Substitutions in a minibinder against a DUF3168 protein

An arginine in a surface loop, next to a lysine and a valine, marks one end of the site on this target, a DUF3168 domain-containing protein from Alphaproteobacteria. A helical stretch bearing a proline and more lysines leads up to it. The binder is an 88-residue minibinder that faces the site with its second and third helices. Every structure and every effect on binding described here comes from computation, and none has been measured.

Target sequence: MESALIAELLAAPSVKAKVVKRINWVRRPQGEALPAIVLHVIDRTPDVHHGGASGVVQARVQVDCWAASYAAAKSLARAVETALTARAFSRGAVRFDVILSIAERDDSFEEAGKPVFRTSLDLMVHHAAAS

Starting binder: SNHPNVSPRERRRLRKQFKREFPIVEKEYHRVKKIMEKANLSPEKKEALEDAKELFAYLKKMKEKGSDIVDTMDVMQGVMDRIAILRQ

The predicted pose of the binder on its target:
């Protein structure tokens, strides 16, 4: 799931145009420029007990869209939603049945005396092994 | 994605705009790149230069493949944004 999400985001031109290659799981590398994306798995629920032989997993994924301005963080979040949500697709060995945007939060921080902005998306990711 | 909210008329306008503007962006990109490769750059400008190189290569591939025009214009704007940083 994790590498497939990065690959799908980097395949989206509007995301690529903003972050180029700056997409990471868990931690933003020290000294990495903005804008950038950091993803976290918040929760995973195997669907082995609820749909018979479906093999579908539900994951709650937080997508942090970091930027040097509030407008840039929001713009990056919109590009992520367009790239991932309300569609079915496969990437490598992973089938994504649907991804839903279920929450959004805005924050600001200070790094080295300069403001930094983060828009966080909570996504519900329904995925399984590709056939 | 296909950008279903963008009308066929708006797509025609964007294609005309891209045809007009891409040669200008290409020329400016090469001019700025040549200057900045010889300069002593701040960390911000070094990264903007690397971003511009990657995005311009990506833009040329999109043009060659006839990629979706809304996506193509987004990437061209990404190149222009980095050129603007470099010119500051």

Each mutant is made from the current lead, the best design so far, and compared with it. Substitutions are always in the binder, and the starting design is the lead to begin with.

What does Tyr58→Phe + Asp74→Glu + Val75→Gln do to the starting design? It is predicted to weaken binding greatly. Phe58, in helix 2, still rests against target Pro13 and Lys16. In helix 3, Glu74 hydrogen-bonds to target Ser14, which Asp74 only touched, and Gln75 reaches target Ala17 where valine met Pro13. Trading a nonpolar contact on the proline for a polar side chain may be costly, but the three effects cannot be separated.

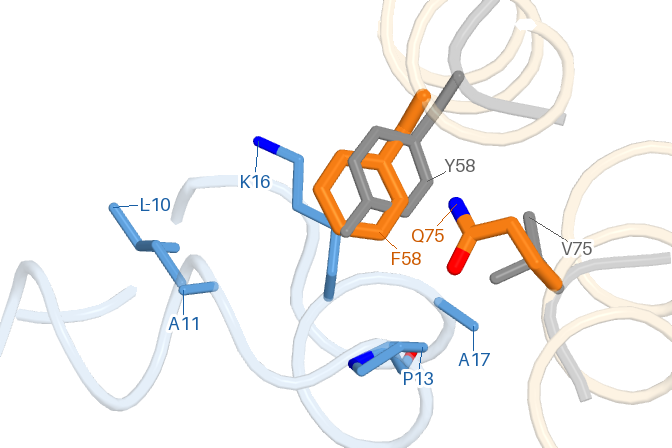
Tyr58→Phe and Val75→Gln near target Pro13, Lys16 and Ala17, with old side chains gray, new ones orange and target residues blue. Here and below, any dashes link polar atoms that lie close in one sampled model; the text counts only contacts that most of the models share.

How does Asp71→Ile, in helix 3, fare? The predicted loss is large. Asp71 lies against target Pro13, and with isoleucine there the complex has no reliable placement. A hydrophobic residue might seem a natural partner for proline, so the contact does not explain the result. A small polar side chain may simply suit this spot better than a branched, oily one.

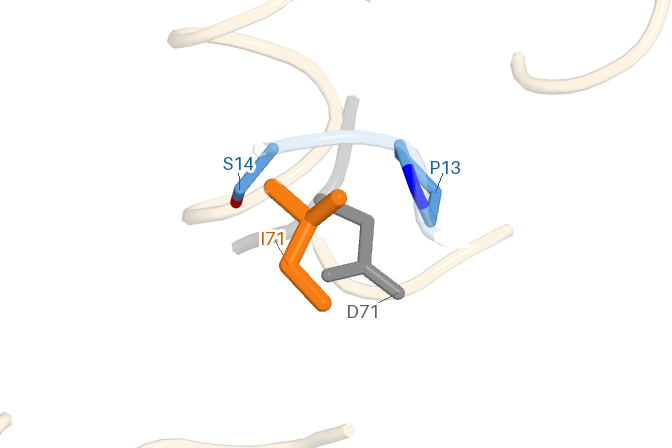
Asp71→Ile beside target Pro13 and Ser14.

What follows from Glu54→Lys + Met62→Leu + Asp71→Glu? Affinity is expected to fall sharply, and the binder's position becomes uncertain. Glu54, in helix 2, forms salt bridges with target Lys16 and Lys21, while Met62 and Asp71 both touch target Pro13. A lysine placed between two lysines would plausibly be repelled, though the two changes beside the proline may also contribute.

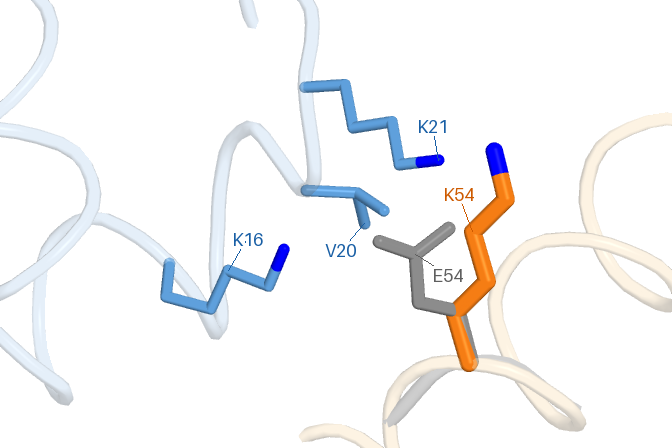
Glu54→Lys with target Lys16, Val20 and Lys21.

What is the effect of Glu54→Ile alone? It is predicted to diminish binding severely, with no dependable binding geometry. Besides its salt bridges, Glu54 lies along target Lys16, Val20 and Lys21. Isoleucine could in principle meet the valine, but it is shorter and offers the lysine tips no polar group, which probably makes it a poor match.

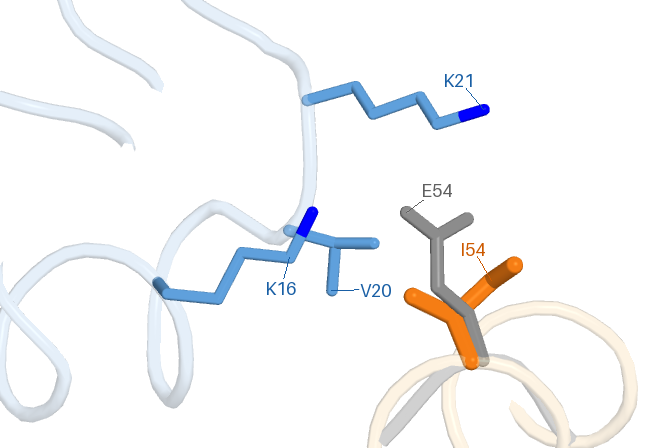
Glu54→Ile facing target Lys16, Val20 and Lys21.

Where does Asp51→Asn, in helix 2, leave the design? It is far inferior by the score. Asn51 keeps the contact with target Val20 but loses the salt bridge to target Arg22. Neighboring contacts loosen too: binder Glu47 no longer rests on target Ala33, and binder Glu54 no longer lies against Val20 or Lys21. Since asparagine is nearly the same size as aspartate, the missing charge is the likely cause.

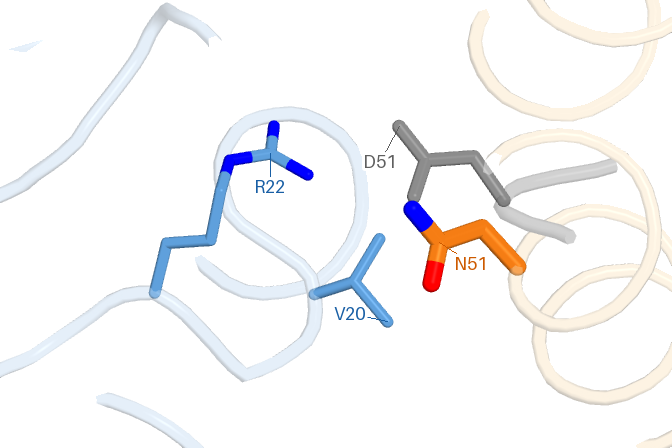
Asp51→Asn next to target Val20 and Arg22.

How does Glu54→Phe + Tyr58→Phe + Asp71→Ile compare with the current lead? It is expected to reduce affinity greatly. The binder leaves the patch around target Pro13 and Lys16 for another surface, with Phe54 against target Lys74, Ser75 and Arg78, Phe58 against target Tyr70 and Lys74, and Ile71 against Tyr70. Three more hydrophobic side chains find new partners, but those contacts apparently do not make up for the original ones.

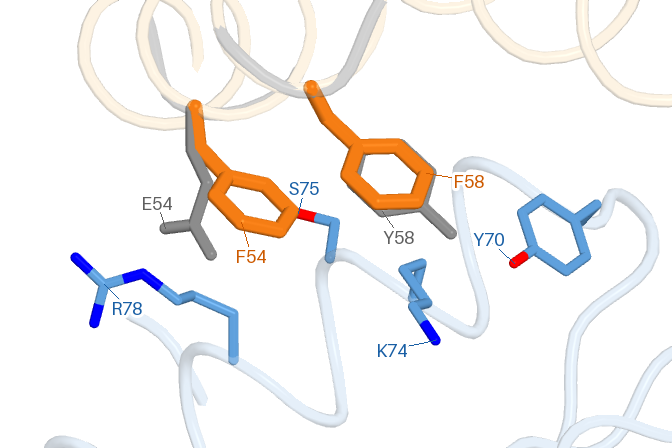
Glu54→Phe and Tyr58→Phe with target Tyr70, Lys74, Ser75 and Arg78.

What comes of Glu47→Gln + Gly66→Arg + Val75→Met? This mutant is predicted to strengthen binding, and it becomes the current lead with all three substitutions. Valine touched only target Pro13, whereas the longer, flexible Met75 spans Pro13, Lys16 and Ala17. Gln47, in helix 2, stays against target Ala33 but gives up a hydrogen bond to its backbone and a salt bridge to target Arg22. Arg66, in a loop, has no lasting target contact, and binder Tyr58 slips off Pro13. The wider nonpolar coverage by methionine is a plausible source of the gain, although no mutant tests it alone.

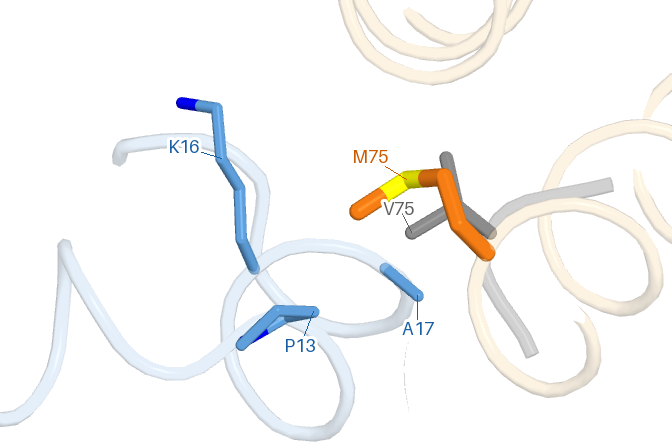
Val75→Met beside target Pro13, Lys16 and Ala17.

What happens with His3→Asn + Asp74→Asn + Arg82→Leu? The result is a large predicted loss. Position 3, in a loop, makes no regular contact with the target in either form. Asp74 hydrogen-bonds to target Ser14 in the current lead, whereas Asn74 only grazes Ser14 and Ala17. Arg82, in helix 3, donates hydrogen bonds to the backbone of target Ala17 and Lys18, and leucine cannot. Either polar loss could matter.

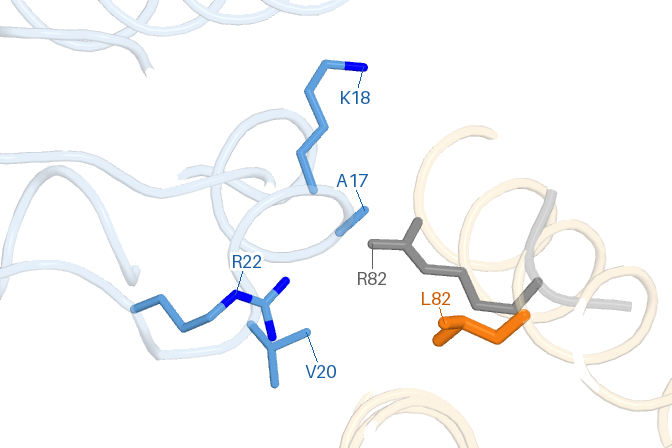
Arg82→Leu near target Ala17, Lys18, Val20 and Arg22.

And Arg82→Leu by itself? It is predicted to weaken binding markedly, so this substitution could suffice to explain the previous result. Leu82 makes no persistent target contact. Binder Tyr58 regains target Pro13, but binder Gln47 loses Ala33 and binder Glu54 loses Val20. Arg82 sits close to the like charge of target Arg22, yet its backbone hydrogen bonds seem to be worth more than any repulsion costs.

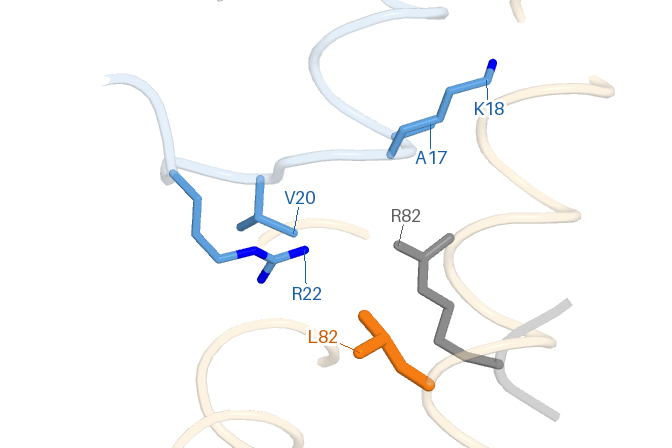
Arg82→Leu alone, with target Ala17, Lys18, Val20 and Arg22.

How does the design respond to Asp51→Trp? Affinity is expected to drop steeply, and the binder has no trustworthy placement. Tryptophan removes the carboxylate that pairs with target Arg22 and puts a large ring where a short side chain met target Val20. Crowding may add to the loss of charge.

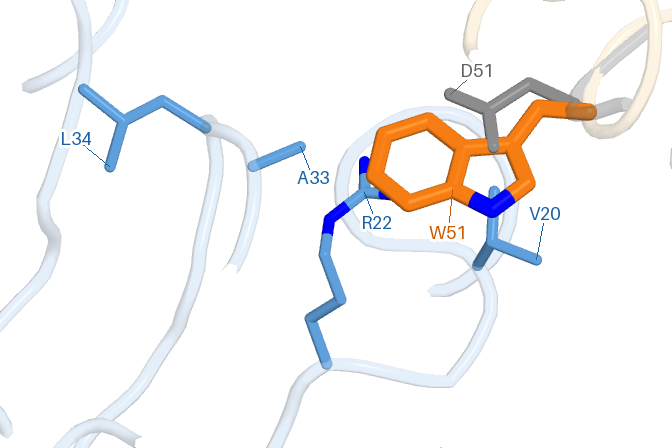
Asp51→Trp among target Val20, Arg22, Ala33 and Leu34.

What does His3→Ser + Tyr58→Trp + Arg82→Trp bring? It is much inferior by the score. Ser3, like histidine, has no stable target contact. Trp58 keeps target Lys16 and adds Ala11, while Trp82 leans on target Arg22 in place of hydrogen-bonding to the Ala17 and Lys18 backbone. As with leucine, losing those bonds is a likely cost, though Trp58 may share the responsibility.

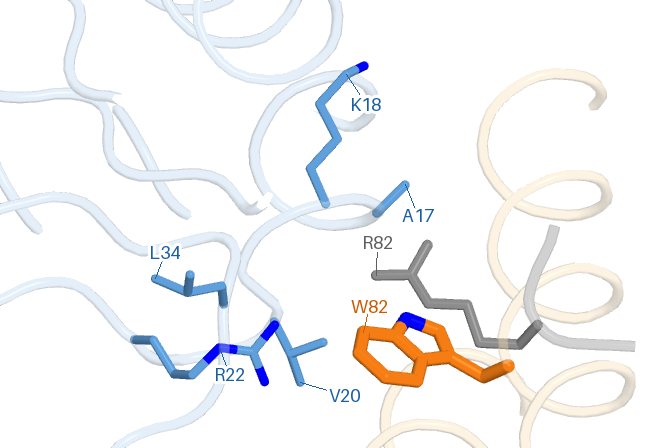
Arg82→Trp with target Ala17, Lys18 and Arg22.

What is the outcome of Asp51→Arg? It is predicted to diminish binding drastically, leaving the arrangement of the two chains unresolved. The acid that paired with target Arg22 becomes a long cation beside it and Val20, so an attraction probably turns into a repulsion.

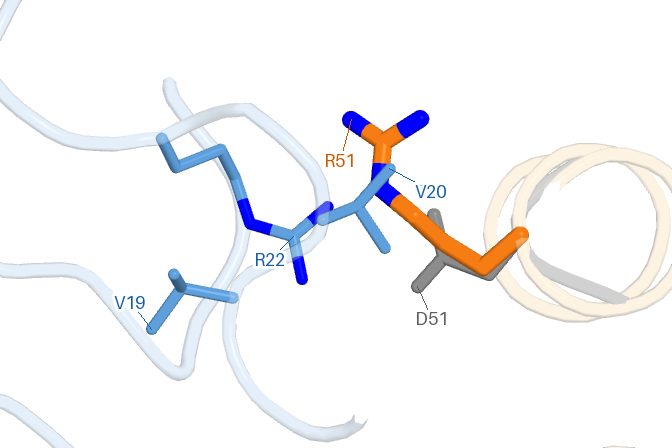
Asp51→Arg near target Val19, Val20 and Arg22.

How does Asp51→Tyr perform? It gives a large predicted loss and no reliable pose. An aromatic ring can stack on an arginine, and a hydroxyl can accept a hydrogen bond, but tyrosine has no negative charge for target Arg22. Neither feature appears to replace the salt bridge of the compact aspartate.

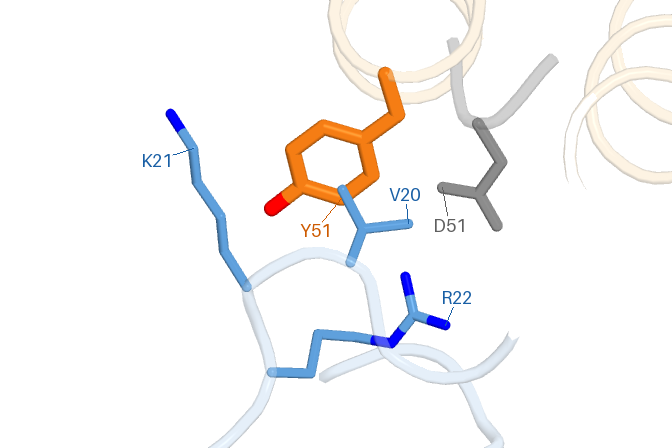
Asp51→Tyr alongside target Val20, Lys21 and Arg22.

What does Leu55→Ala + Met62→Arg + Asp71→His do? It is expected to reduce affinity substantially, and the binder's location is left in doubt. Leu55, in helix 2, covers target Lys16, Ala17 and Val20, more than a single methyl group is likely to reach. Arg62 and His71 replace two neighbors of target Pro13, and the arginine brings positive charge to an already basic site. Thinner nonpolar packing is a reasonable explanation, but no one substitution can be singled out.

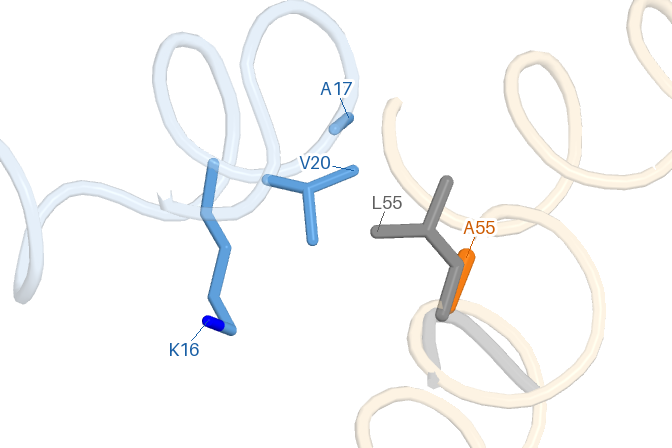
Leu55→Ala with target Lys16, Ala17 and Val20.

Where does Asp51→Ser + Tyr58→Gly + Asp74→Tyr rank? It is far inferior by the score, with no well-defined complex. The mutant removes the acid paired with target Arg22, the ring lying on target Lys16 and the carboxylate bonded to target Ser14. Glycine also tends to destabilize a helix. Any of these could contribute.

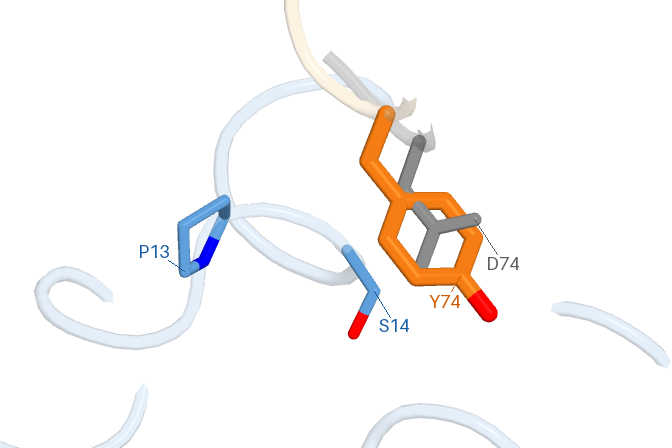
Asp74→Tyr beside target Pro13 and Ser14.

How about Gln47→Tyr + Asp51→Val + Asp74→Phe? Binding is predicted to weaken severely, and no convincing placement emerges. Tyrosine adds bulk where glutamine touched target Ala33, while valine and phenylalanine cannot reproduce the polar bonds to target Arg22 and Ser14. The result agrees with every other replacement of Asp51, although it does not isolate that position.

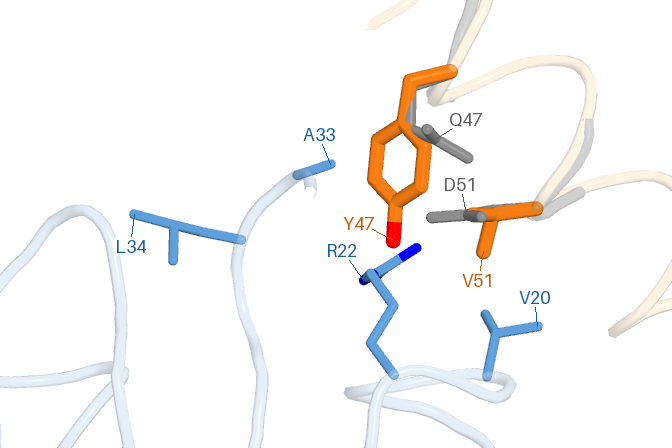
Gln47→Tyr and Asp51→Val near target Val20, Arg22, Ala33 and Leu34.

What results from Glu54→Gln? Predicted binding is essentially unchanged, and the current lead keeps its glutamate. Gln54 retains target Val20 but loses the contact with Lys21 and both lysine salt bridges, and binder Met75 no longer touches target Lys16. Those salt bridges therefore look dispensable. Set beside the isoleucine result, this suggests that a long, polar side chain matters more here than charge, in contrast to position 51, where the matching amide is very costly.

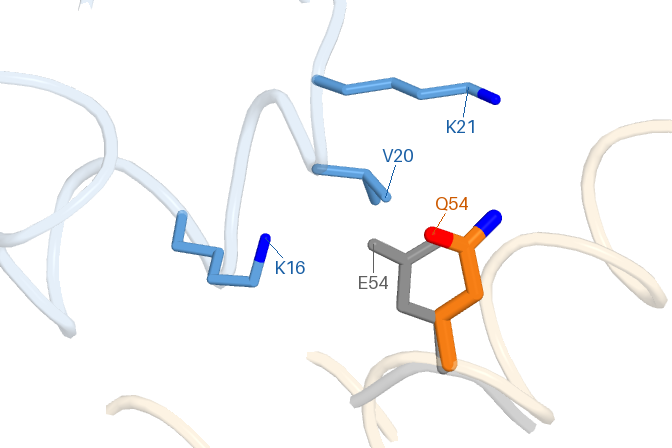
Glu54→Gln with target Lys16, Val20 and Lys21.

What does Pro4→Ala, in the loop near the binder's N-terminus, change? It is predicted to boost binding, and this mutant becomes the current lead. Neither proline nor alanine makes a lasting contact with the target. Elsewhere, binder Tyr58 returns to target Pro13 and binder Met75 parts from target Lys16. An indirect effect through the binder's backbone is possible, but the contacts do not account for the gain.

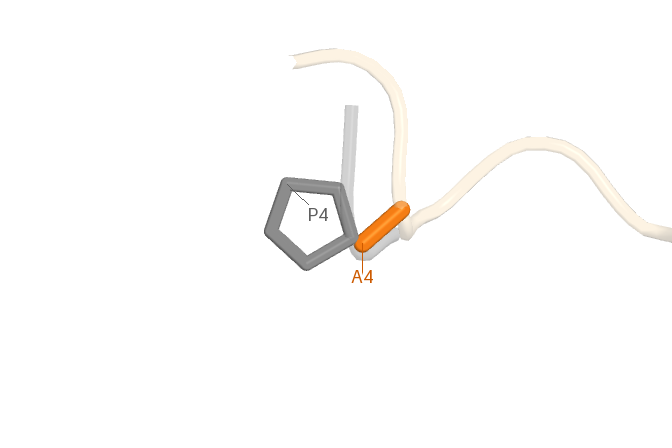
Pro4→Ala, with no target residue near enough to be drawn.

How does Gln47→Lys + Leu55→Gln + Met75→Lys turn out? The predicted loss is large, and the binder cannot be placed with confidence. Leu55 and Met75 together cover target Pro13, Lys16, Ala17 and Val20, and both become polar. The two new lysines, one replacing the glutamine by target Ala33, also add positive charge opposite a basic surface. Poorer packing and repulsion may both be involved.

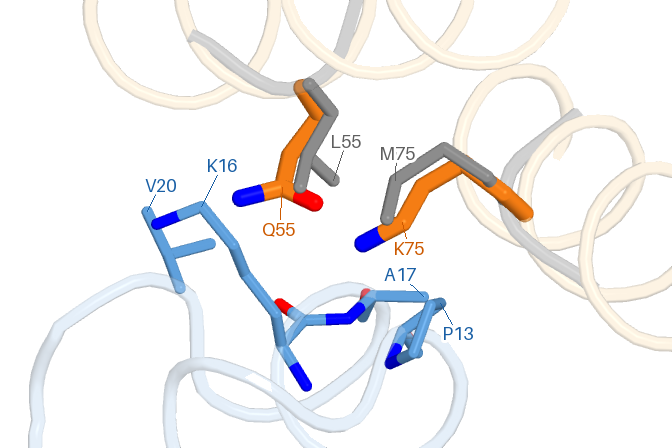
Leu55→Gln and Met75→Lys with target Pro13, Lys16, Ala17 and Val20.

The best design overall carries Pro4→Ala + Glu47→Gln + Gly66→Arg + Val75→Met. It is expected to enhance affinity greatly relative to the starting design, and its interface is modelled with confidence.

Final binder: SNHANVSPRERRRLRKQFKREFPIVEKEYHRVKKIMEKANLSPEKKQALEDAKELFAYLKKMKEKRSDIVDTMDMMQGVMDRIAILRQ

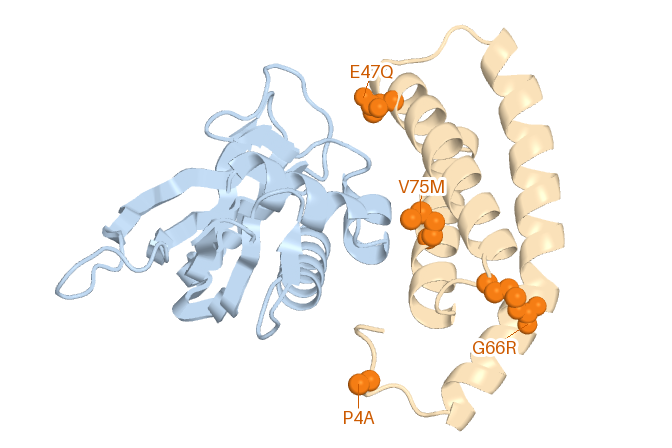
The final complex, with the target pale blue, the binder pale orange and side chains that differ from the start as orange spheres.

Against this target, the predictions favor a nonpolar center held by a few specific polar contacts. The clearest preferences are an aspartate at binder position 51, paired with target Arg22, and an arginine at 82, hydrogen-bonded to the backbone of target Ala17 and Lys18. Position 71 does much better with aspartate than isoleucine beside target Pro13. Position 54 accepts glutamate or glutamine near the target's lysines, and position 47 can do without its charge.

In the center, binder Leu55, Tyr58, Met62 and Met75 cover target Pro13, Lys16, Ala17 and Val20, with binder Asp74 bonded to target Ser14 nearby. These choices are less certain, because the positions were changed only in combination. The predictions argue against removing the acid at 51, against hydrophobic replacements at 54, 71 or 82, and, more tentatively, against shrinking the central side chains or adding positive charge opposite the target's lysines and arginine.